Nanobody recognition of the MPN domain of Rxyl_1530

The starting design is a nanobody that sits against the MPN domain of UPF0758 protein Rxyl_1530 from Rubrobacter xylanophilus, touching it with all three complementarity-determining regions (CDRs) and part of its framework. Nothing here was measured in an experiment: structures and binding effects alike are computational predictions.

Target sequence: VISSPADVDGLLRGRIANLDREHFVVVLLNTKNEVIEAPTISVGTLSSSLVHPREVFKPAIRASAASVVLAHNHPSGRVEPSREDREVTGRVAEAGGIIGIEVLDHVIVGEGYFSMKEHGML

Starting nanobody: QVQLVETGGGLVQPGGSLRLSCTASGFTFDNYVDNWVRQAPGKGLEWLSGIDSDGSRTYYADSVKGRFTISRDNAKNTLYLQMNSLQPDDTAVYFCARVIVKSYRDYRPYWGQGTQVTVSS

Predicted complex (target, then binder):
């Protein structure tokens, strides 16, 4: 069950926190906030062309997800979001609102974690 | 009942400094993230900095890193933003915000009313 940003960090830390490239993951949640799966959407520098809403929501729709949480790492280990990170998040969240699959948060995992929800960005 | 009140804004010349304060009252929760956010004329909200409730971690947007310092005094229940090397494009209304995320179903953002900072010669 994913109920808070700390749960997302606990889920993904071992998988992506120390990787040498940016890995963008979408955590798919059912109506009880249980994890259906957490596929990697892209590997490499994040941009709107690499992290397009259709690539995020394709697996979410197939799995009948009720909501999703976005996550990625920075190779540096720093967790503050870039301008691009925030722009991608906004675009994906807007598309989720239209499709009916809510984006609950975007969590950056590294030396600690940063939740956009905790910082008023979502 | 709960309240956040910003003070310390004003007019300052380019290159100058200001310290903003945000005093919190009526809150009963001890696990939260405090933030400074600004809104320049005709623009959207820009997140600037965040700090955990115990002060253990601080976060800064690239646009202000090295110039602004977030801090808190928990004895006074007060959040601070020290702003140095101010330039005209720092002109904005500055808000403090407290965010309590107990769970994704129990999200509680609180905002102050803001304080105006104007950087002009």
């Amino acid at each position: 069950v994913i109920s808070s940003p700390a749960d997302v960090d606990g889920l993904l830390r071992g998988r992506i926190a120390n990787l040498d490239r940016e890995h963008f993951v979408v955590v798919l949640l059912n109506t009880k906030n249980e994890v259906i799966e957490a596929p990697t959407i892209s590997v490499g520098t994040l941009s709107s062309s690499l992290v397009h809403p259709r690539e995020v929501f394709k697996p979410a729709i197939r799995a009948s997800a009720a909501s999703v949480v976005l996550a990625h790492n920075h190779p540096s280990g720093r967790v503050e979001p870039s301008r691009e990170d925030r722009e991608v998040t906004g675009r994906v969240a807007e598309a989720g609102g239209i499709i009916g699959i809510e984006v609950l948060d975007h969590v950056i995992v590294g030396e600690g974690y940063f939740s956009m929800k905790e910082h008023g960005m979502l | 009942q709960v309240q956040l009140v910003e003070t310390g804004g004003g007019l300052v010349q380019p290159g100058g400094s200001l310290r903003l304060s945000c005093t919190a009252s009526g809150f009963t929760f001890d696990n939260y993230v405090d933030n400074w956010v600004r809104q320049a004329p005709g623009k959207g909200l820009e997140w600037l900095s965040g700090i955990d409730s115990d002060g253990s971690r601080t976060y800064y947007a690239d646009s202000v890193k090295g110039r602004f310092t977030i801090s808190r005094d928990n004895a006074k229940n007060t959040l601070y933003l020290q702003m140095n090397s101010l330039q005209p494009d720092d002109t904005a209304v500055y808000f403090c915000a407290r965010v309590i995320v107990k769970s994704y179903r129990d999200y509680r953002p609180y905002w102050g009313q803001g304080t105006q900072v104007t950087v002009s010669s």

Residues are numbered sequentially along each chain, not by an antibody scheme. Much of the binder gathers around a helical stretch of the target, Lys117 to His119. In CDR1, Val33 lies against target Glu118 and His119, and Asn35 hydrogen-bonds to that histidine. Framework Trp47 covers target Phe114, His119 and Met121, while Tyr59 of CDR2 meets target Val79, Glu80, Phe114 and His119.

In CDR3, Val99 and Val101 touch target Glu118, Ser103 touches target Ser3, and Tyr107 rests on target Lys117. Binder Tyr104 lies among target residues Ile2 to Pro5, Leu104, Asp105 and Lys117. It hydrogen-bonds to Asp105 and pairs its backbone with that of Ser3. Each design is made from, and compared with, the best sequence so far, called the parent sequence.

Val99→Leu with Tyr107→Arg, both in CDR3, comes out far behind in the prediction. No reliable pose emerges, so the new contacts are unknown. Leucine may crowd target Glu118, and arginine would bring a positive charge toward target Lys117, where the parent sequence offers an aromatic ring.

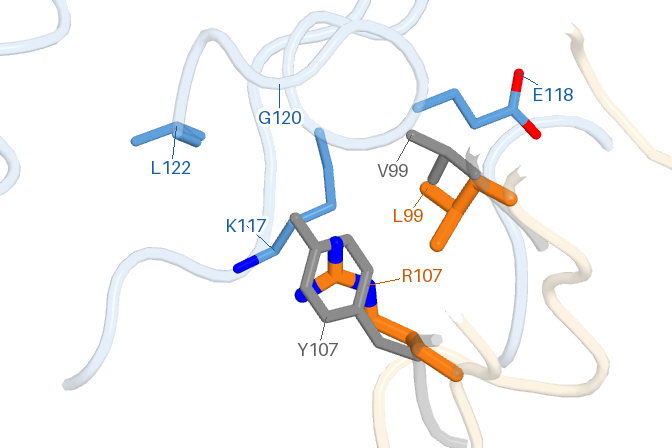
Val99→Leu and Tyr107→Arg near target Lys117 and Glu118, with old side chains in gray, new ones in orange and target residues in blue. Throughout, dashed lines are the polar contacts of just the one model drawn; the discussion ignores those that don't recur across predictions.

Pairing Val33→Glu in CDR1 with Tyr59→Asn in CDR2 puts the design far behind in the prediction. Its placement is uncertain. A carboxylate at position 33 could repel target Glu118, and the small, polar asparagine is unlikely to cover target Val79 and Phe114 as the ring does.

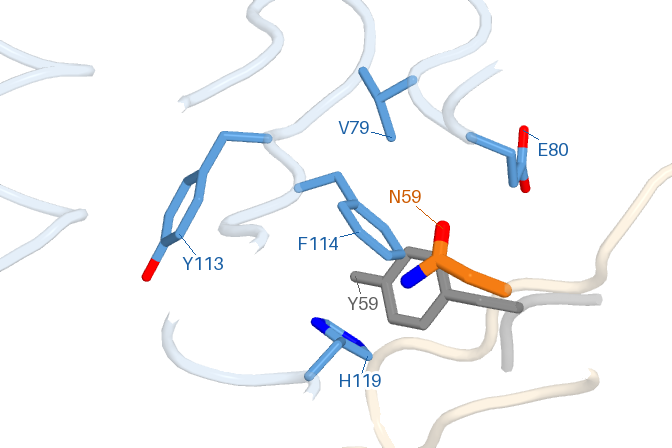
Tyr59→Asn beside target Val79, Glu80, Phe114 and His119.

With Ser103→Val and Tyr104→Phe in CDR3, the design comes out behind. Valine only grazes target Ser3. Phenylalanine keeps the backbone pairing and reaches target Val8 and Val69, but loses contact with target Lys117 and has no hydroxyl to offer target Asp105. That missing hydrogen bond is a plausible cost, and the design trails despite a new salt bridge from binder Arg105 to target Glu102.

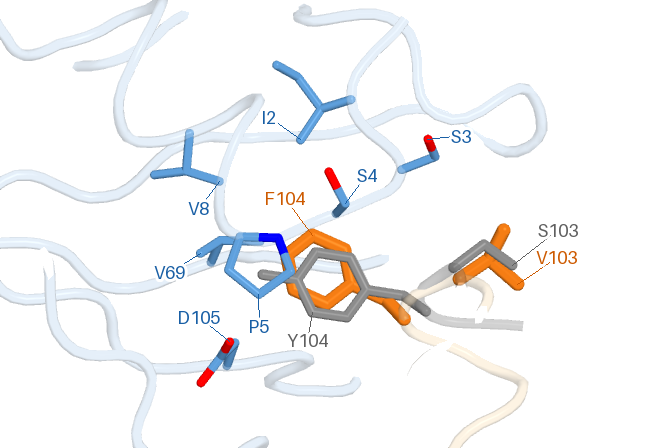
Ser103→Val and Tyr104→Phe among target Ile2 to Pro5, Val8, Val69 and Asp105.

Arg57→Gly in CDR2, together with Tyr104→Arg, falls far behind in the prediction and yields no dependable complex. Binder Arg57 only brushes target Gly112 and Tyr113 in the parent sequence, so suspicion rests more on position 104, where a flexible, charged chain replaces a closely surrounded ring. Glycine could also loosen CDR2.

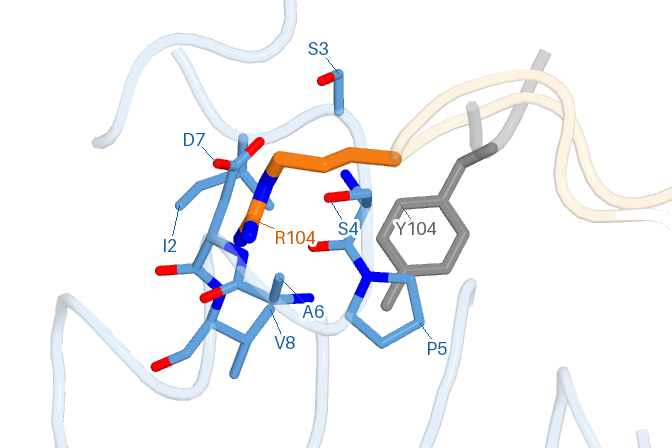
Tyr104→Arg laid onto the pose of the parent sequence, beside target Ile2 to Val8.

The design carrying Asn35→Gln and Tyr59→Arg comes out far behind, without a well-defined binding mode. Both original residues touch target His119. The longer glutamine may misplace the hydrogen-bonding amide, while arginine may be a poor match for the nonpolar surfaces of target Val79 and Phe114.

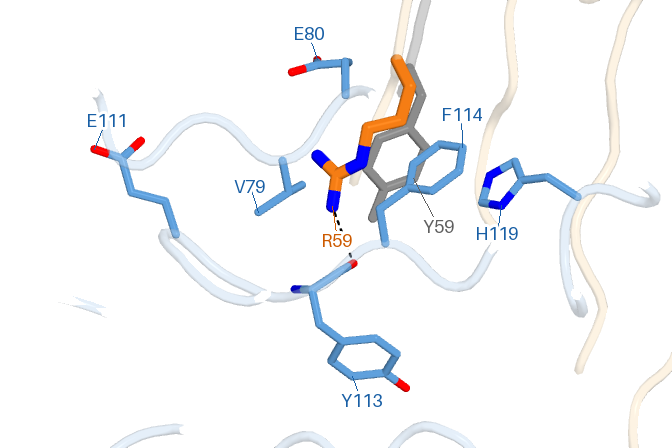
Tyr59→Arg with target Val79, Glu80, Phe114 and His119.

For Tyr59→Leu with Tyr104→His, the prediction places the design far behind. The complex cannot be modelled with confidence. Leucine is hydrophobic but lacks a flat face for target Phe114 and His119, and histidine is shorter and more polar than the tyrosine that reaches target Asp105. Either change could be responsible.

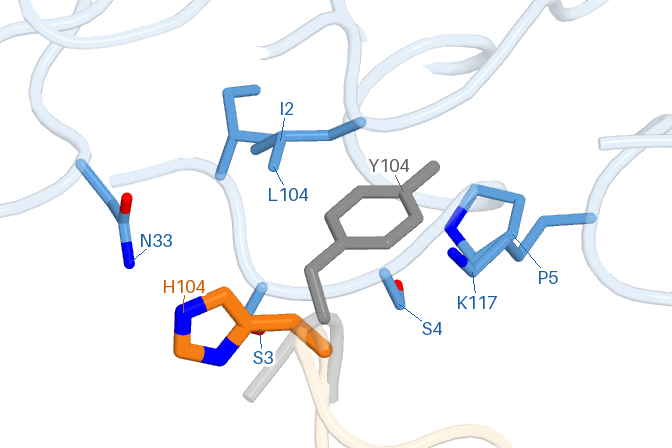
Tyr104→His among target Ile2 to Pro5, Leu104 and Lys117.

Val101→Arg and Tyr107→Asp, both in CDR3, give a design that comes out behind in the prediction. Arginine keeps valine's contact with target Glu118 and adds a salt bridge to it, and aspartate still touches target Lys117. However, binder Val33 loses target His119 and binder Ser103 loses target Ser3. Matching the charges apparently does not repay the lost packing.

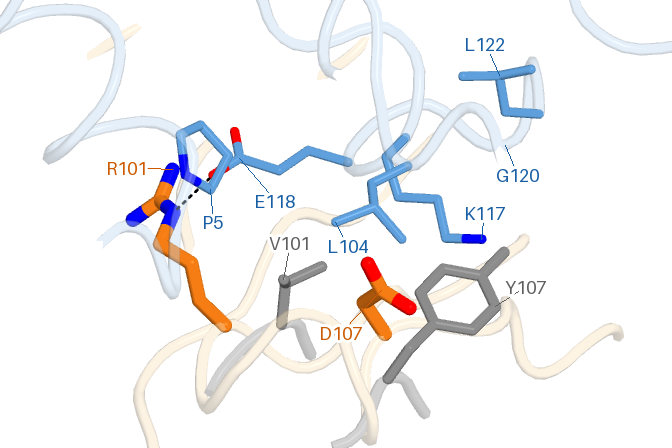
Val101→Arg and Tyr107→Asp near target Pro5, Lys117 and Glu118.

Tyr59→Phe with Tyr107→Pro comes out ahead in the prediction. Phenylalanine keeps the contacts with target Val79, Glu80, Phe114 and His119, suggesting that this patch needs the ring but not its hydroxyl. Proline largely withdraws from target Lys117, binder Val101 gains target Pro5, and binder Ser103 leaves target Ser3. These shifts do not clearly explain the gain. Both replacements enter the parent sequence.

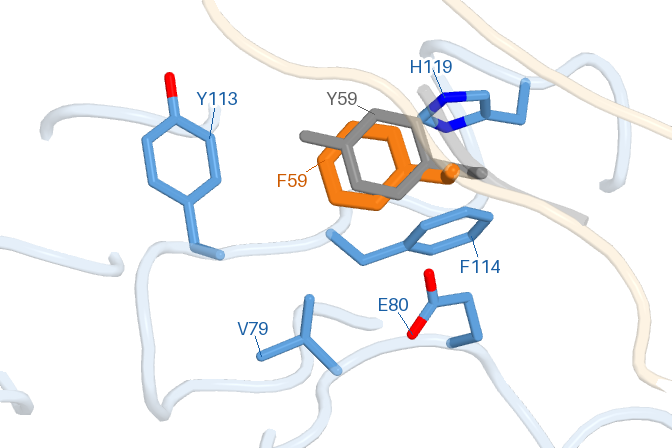
Tyr59→Phe against target Val79, Glu80, Phe114 and His119.

Combining Asn35→His with Tyr104→His leaves the design far behind in the prediction, with no trustworthy pose. In the parent sequence, binder Asn35 touches target His119 and hydrogen-bonds to the backbone of target Glu118, a fit that a bulkier ring may spoil. Histidine at 104 may again fall short of target Asp105.

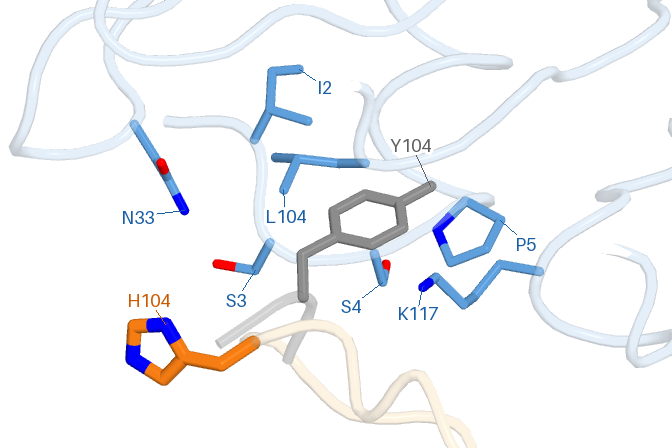
Tyr104→His laid onto the pose of the parent sequence, near target Ile2 to Pro5 and Leu104.

Val33→Gln and Val99→Gln together come out far behind, with no settled placement on the target. Both valines lie against target Glu118, and Val33 also meets target His119. Longer, polar side chains may fit poorly where these compact ones sit close to the helix.

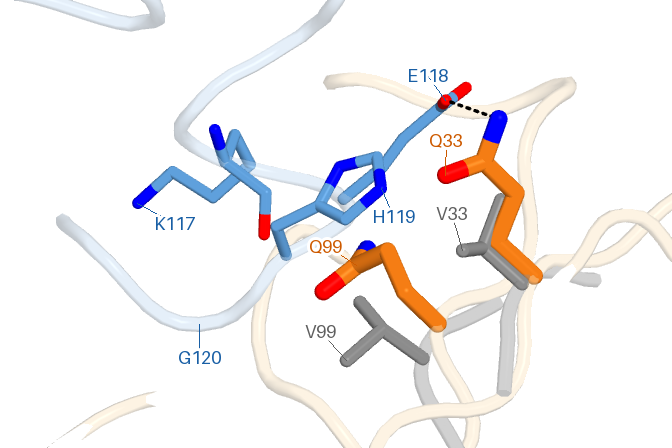
Val33→Gln and Val99→Gln beside target Lys117 to Gly120.

With Val101→Leu and Pro107→Tyr, the design comes out ahead in the prediction. Leucine keeps target Pro5 and Glu118 and extends to Lys117. The restored tyrosine also rests on that lysine, and binder Ser103 regains target Ser3. Fuller coverage of the lysine's hydrocarbon stem is a likely benefit, though neither replacement can be credited alone. Both are carried forward.

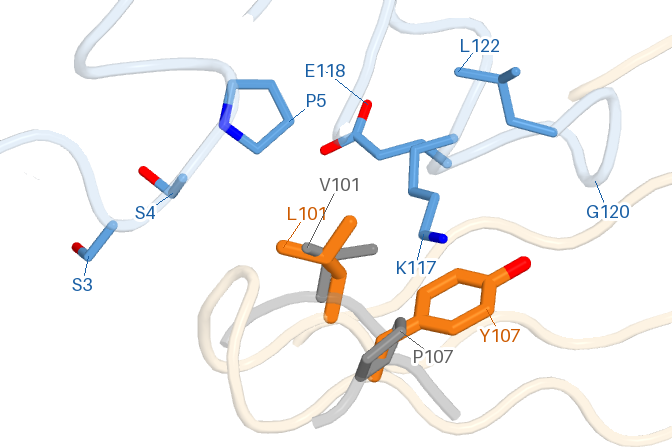
Val101→Leu and Pro107→Tyr around target Pro5, Lys117 and Glu118.

Thr58→Ile in CDR2 and Pro109→Gln in CDR3 move the design ahead in the prediction. Position 58 only skims target Glu80 before and after, and glutamine adds a faint contact with target Gly120. Binder Tyr107 gains a hydrogen bond to the backbone of target Lys117, while binder Arg57 loses one to the backbone of target Tyr113. The direct contacts explain little, so the effect may be indirect. This design becomes the parent sequence.

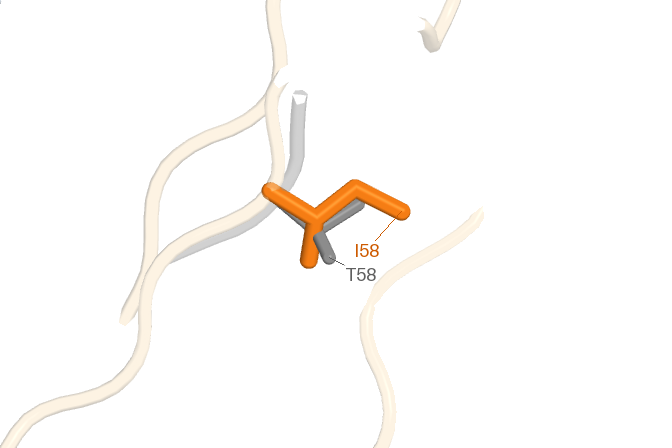
Thr58→Ile, with no target residue near enough to be drawn.

Leu101→Val with Tyr104→Leu comes out behind. Valine touches target Glu118 in place of Pro5 and Lys117. The new leucine keeps the backbone pairing with target Ser3 but no longer reaches target Pro5, Asp105 or Lys117. Hydrogen bonds rearrange elsewhere, with binder Tyr107 losing its bond to the target backbone. The smaller side chains probably leave this surface underfilled.

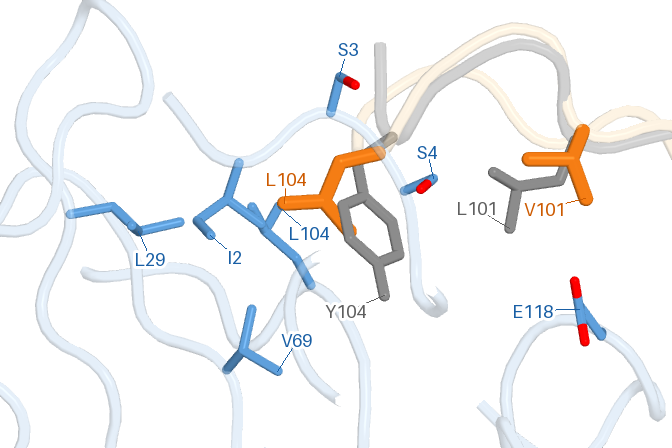
Leu101→Val and Tyr104→Leu with target Ile2 to Ser4, Leu104 and Glu118.

The CDR2 pair Gly50→His and Ile58→Tyr lands far behind in the prediction. Where glycine hardly meets the target, histidine contacts target Phe114 and hydrogen-bonds to His119, while the tyrosine finds no steady partner. However, binder Trp47 loses target Phe114, and binder Arg57 loses both its contact with target Tyr113 and its salt bridge to Glu118. The added bulk seems to displace useful neighbours.

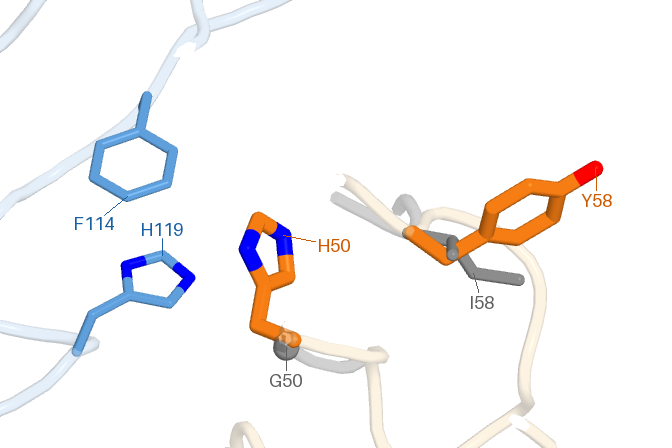
Gly50→His and Ile58→Tyr near target Phe114 and His119.

Val33→Asn with Tyr107→Trp comes out about level with the parent sequence, which is retained. Asparagine keeps valine's contacts with target Glu118 and His119, so compact size may matter more here than nonpolar character. Tryptophan stays on target Lys117 without the backbone hydrogen bond, a loss perhaps offset by new bonds from binder Asn35 and Arg57.

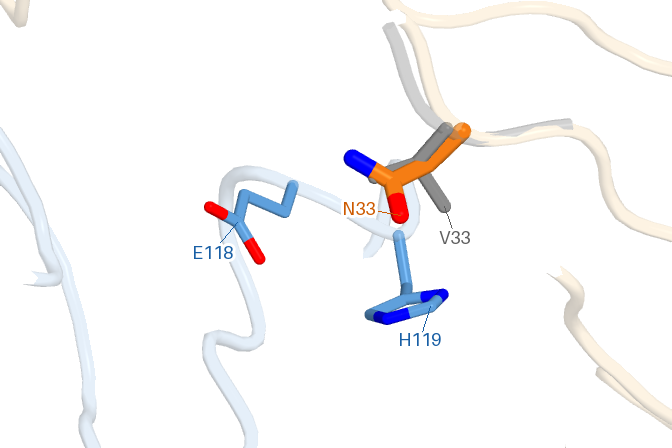
Val33→Asn beside target Glu118 and His119.

Leu101→Ile and Arg105→Leu leave the prediction essentially even. Isoleucine holds target Pro5 and Lys117 and adds Glu118. Leucine at 105 gives up arginine's hydrogen bond to the backbone of target Thr31 and only grazes target Asn33, which suggests that this bond is dispensable. Neither replacement is kept.

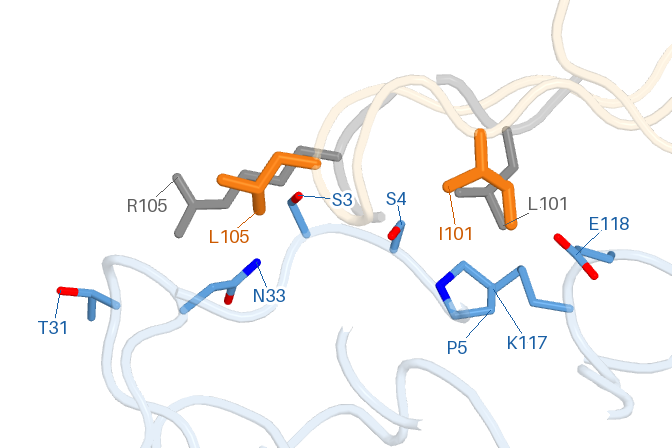
Leu101→Ile and Arg105→Leu with target Pro5, Thr31, Asn33, Lys117 and Glu118.

A design with Gly50→Asn and Tyr107→Glu comes out far behind. Asparagine hydrogen-bonds to the backbone of target His119, but binder Asn35 and Trp47 lose their packing on that residue, and Trp47 also leaves target Phe114. Despite its opposite charge, glutamate scarcely meets target Lys117 and lacks tyrosine's backbone bond. Crowding at 50 and lost coverage at 107 may both contribute.

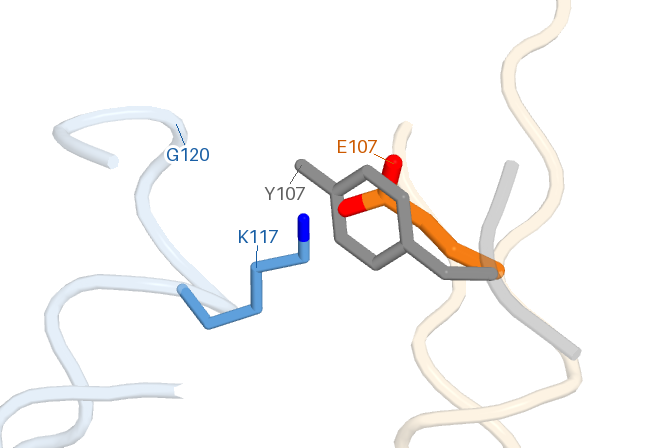
Tyr107→Glu near target Lys117 and Gly120.

Arg57→Asn with Tyr104→Phe falls behind in the prediction. Asparagine loses the contact with target Tyr113 and the salt bridge to target Glu118. Phenylalanine preserves the backbone pairing but gives up target Ile2, Lys117 and the hydrogen bond to Asp105. Both designs with Phe104 trail, which points to a role for the hydroxyl without isolating it.

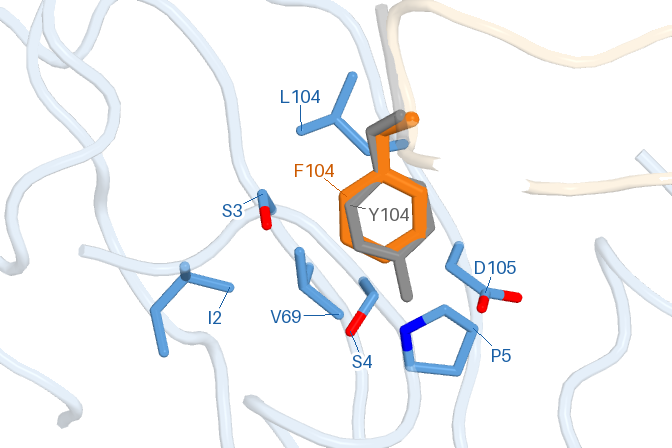
Tyr104→Phe among target Ile2 to Pro5, Leu104 and Asp105.

The best design of the series carries Thr58→Ile, Tyr59→Phe, Val101→Leu and Pro109→Gln. It comes out far ahead of the start in the prediction, with a confidently modelled interface.

Final nanobody: QVQLVETGGGLVQPGGSLRLSCTASGFTFDNYVDNWVRQAPGKGLEWLSGIDSDGSRIFYADSVKGRFTISRDNAKNTLYLQMNSLQPDDTAVYFCARVILKSYRDYRQYWGQGTQVTVSS

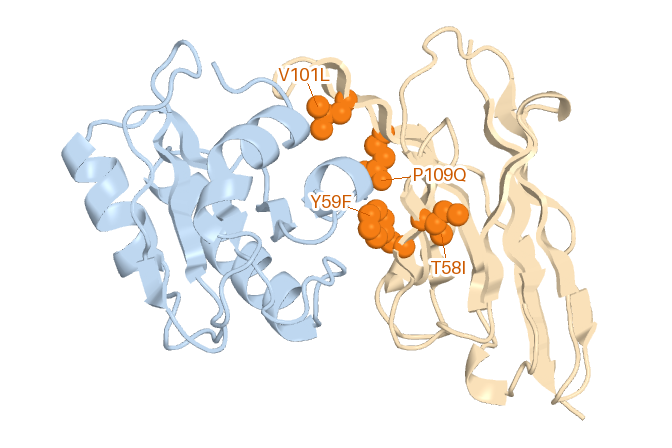
The whole final complex, with the target in pale blue, the binder in pale orange and the side chains that differ from the start as orange spheres.

Against this target, the predictions favor aromatic side chains on two patches. Binder Tyr104 covers the target's N-terminal segment and hydrogen-bonds to target Asp105, and every design that replaces it falls behind. Binder Trp47 and a ring at 59, phenylalanine in the best design, cover target Phe114 and His119. Around target Pro5 and Lys117, the predictions favor leucine or isoleucine at binder position 101 and tyrosine or tryptophan at 107. Beside target Glu118 and His119, they favor compact, uncharged binder residues: valine or asparagine at 33, asparagine at 35 and valine at 99. Binder Arg57 supplies a salt bridge to target Glu118, while binder Ile58 and Gln109 are favored as a pair despite little direct contact.

The changes to avoid, each judged alongside a second replacement, are added bulk at binder Gly50, longer side chains at 33, 35 and 99, loss of the ring at 59, and charge at 107. A new hydrogen bond or salt bridge is not expected to improve binding when it costs the packing around it.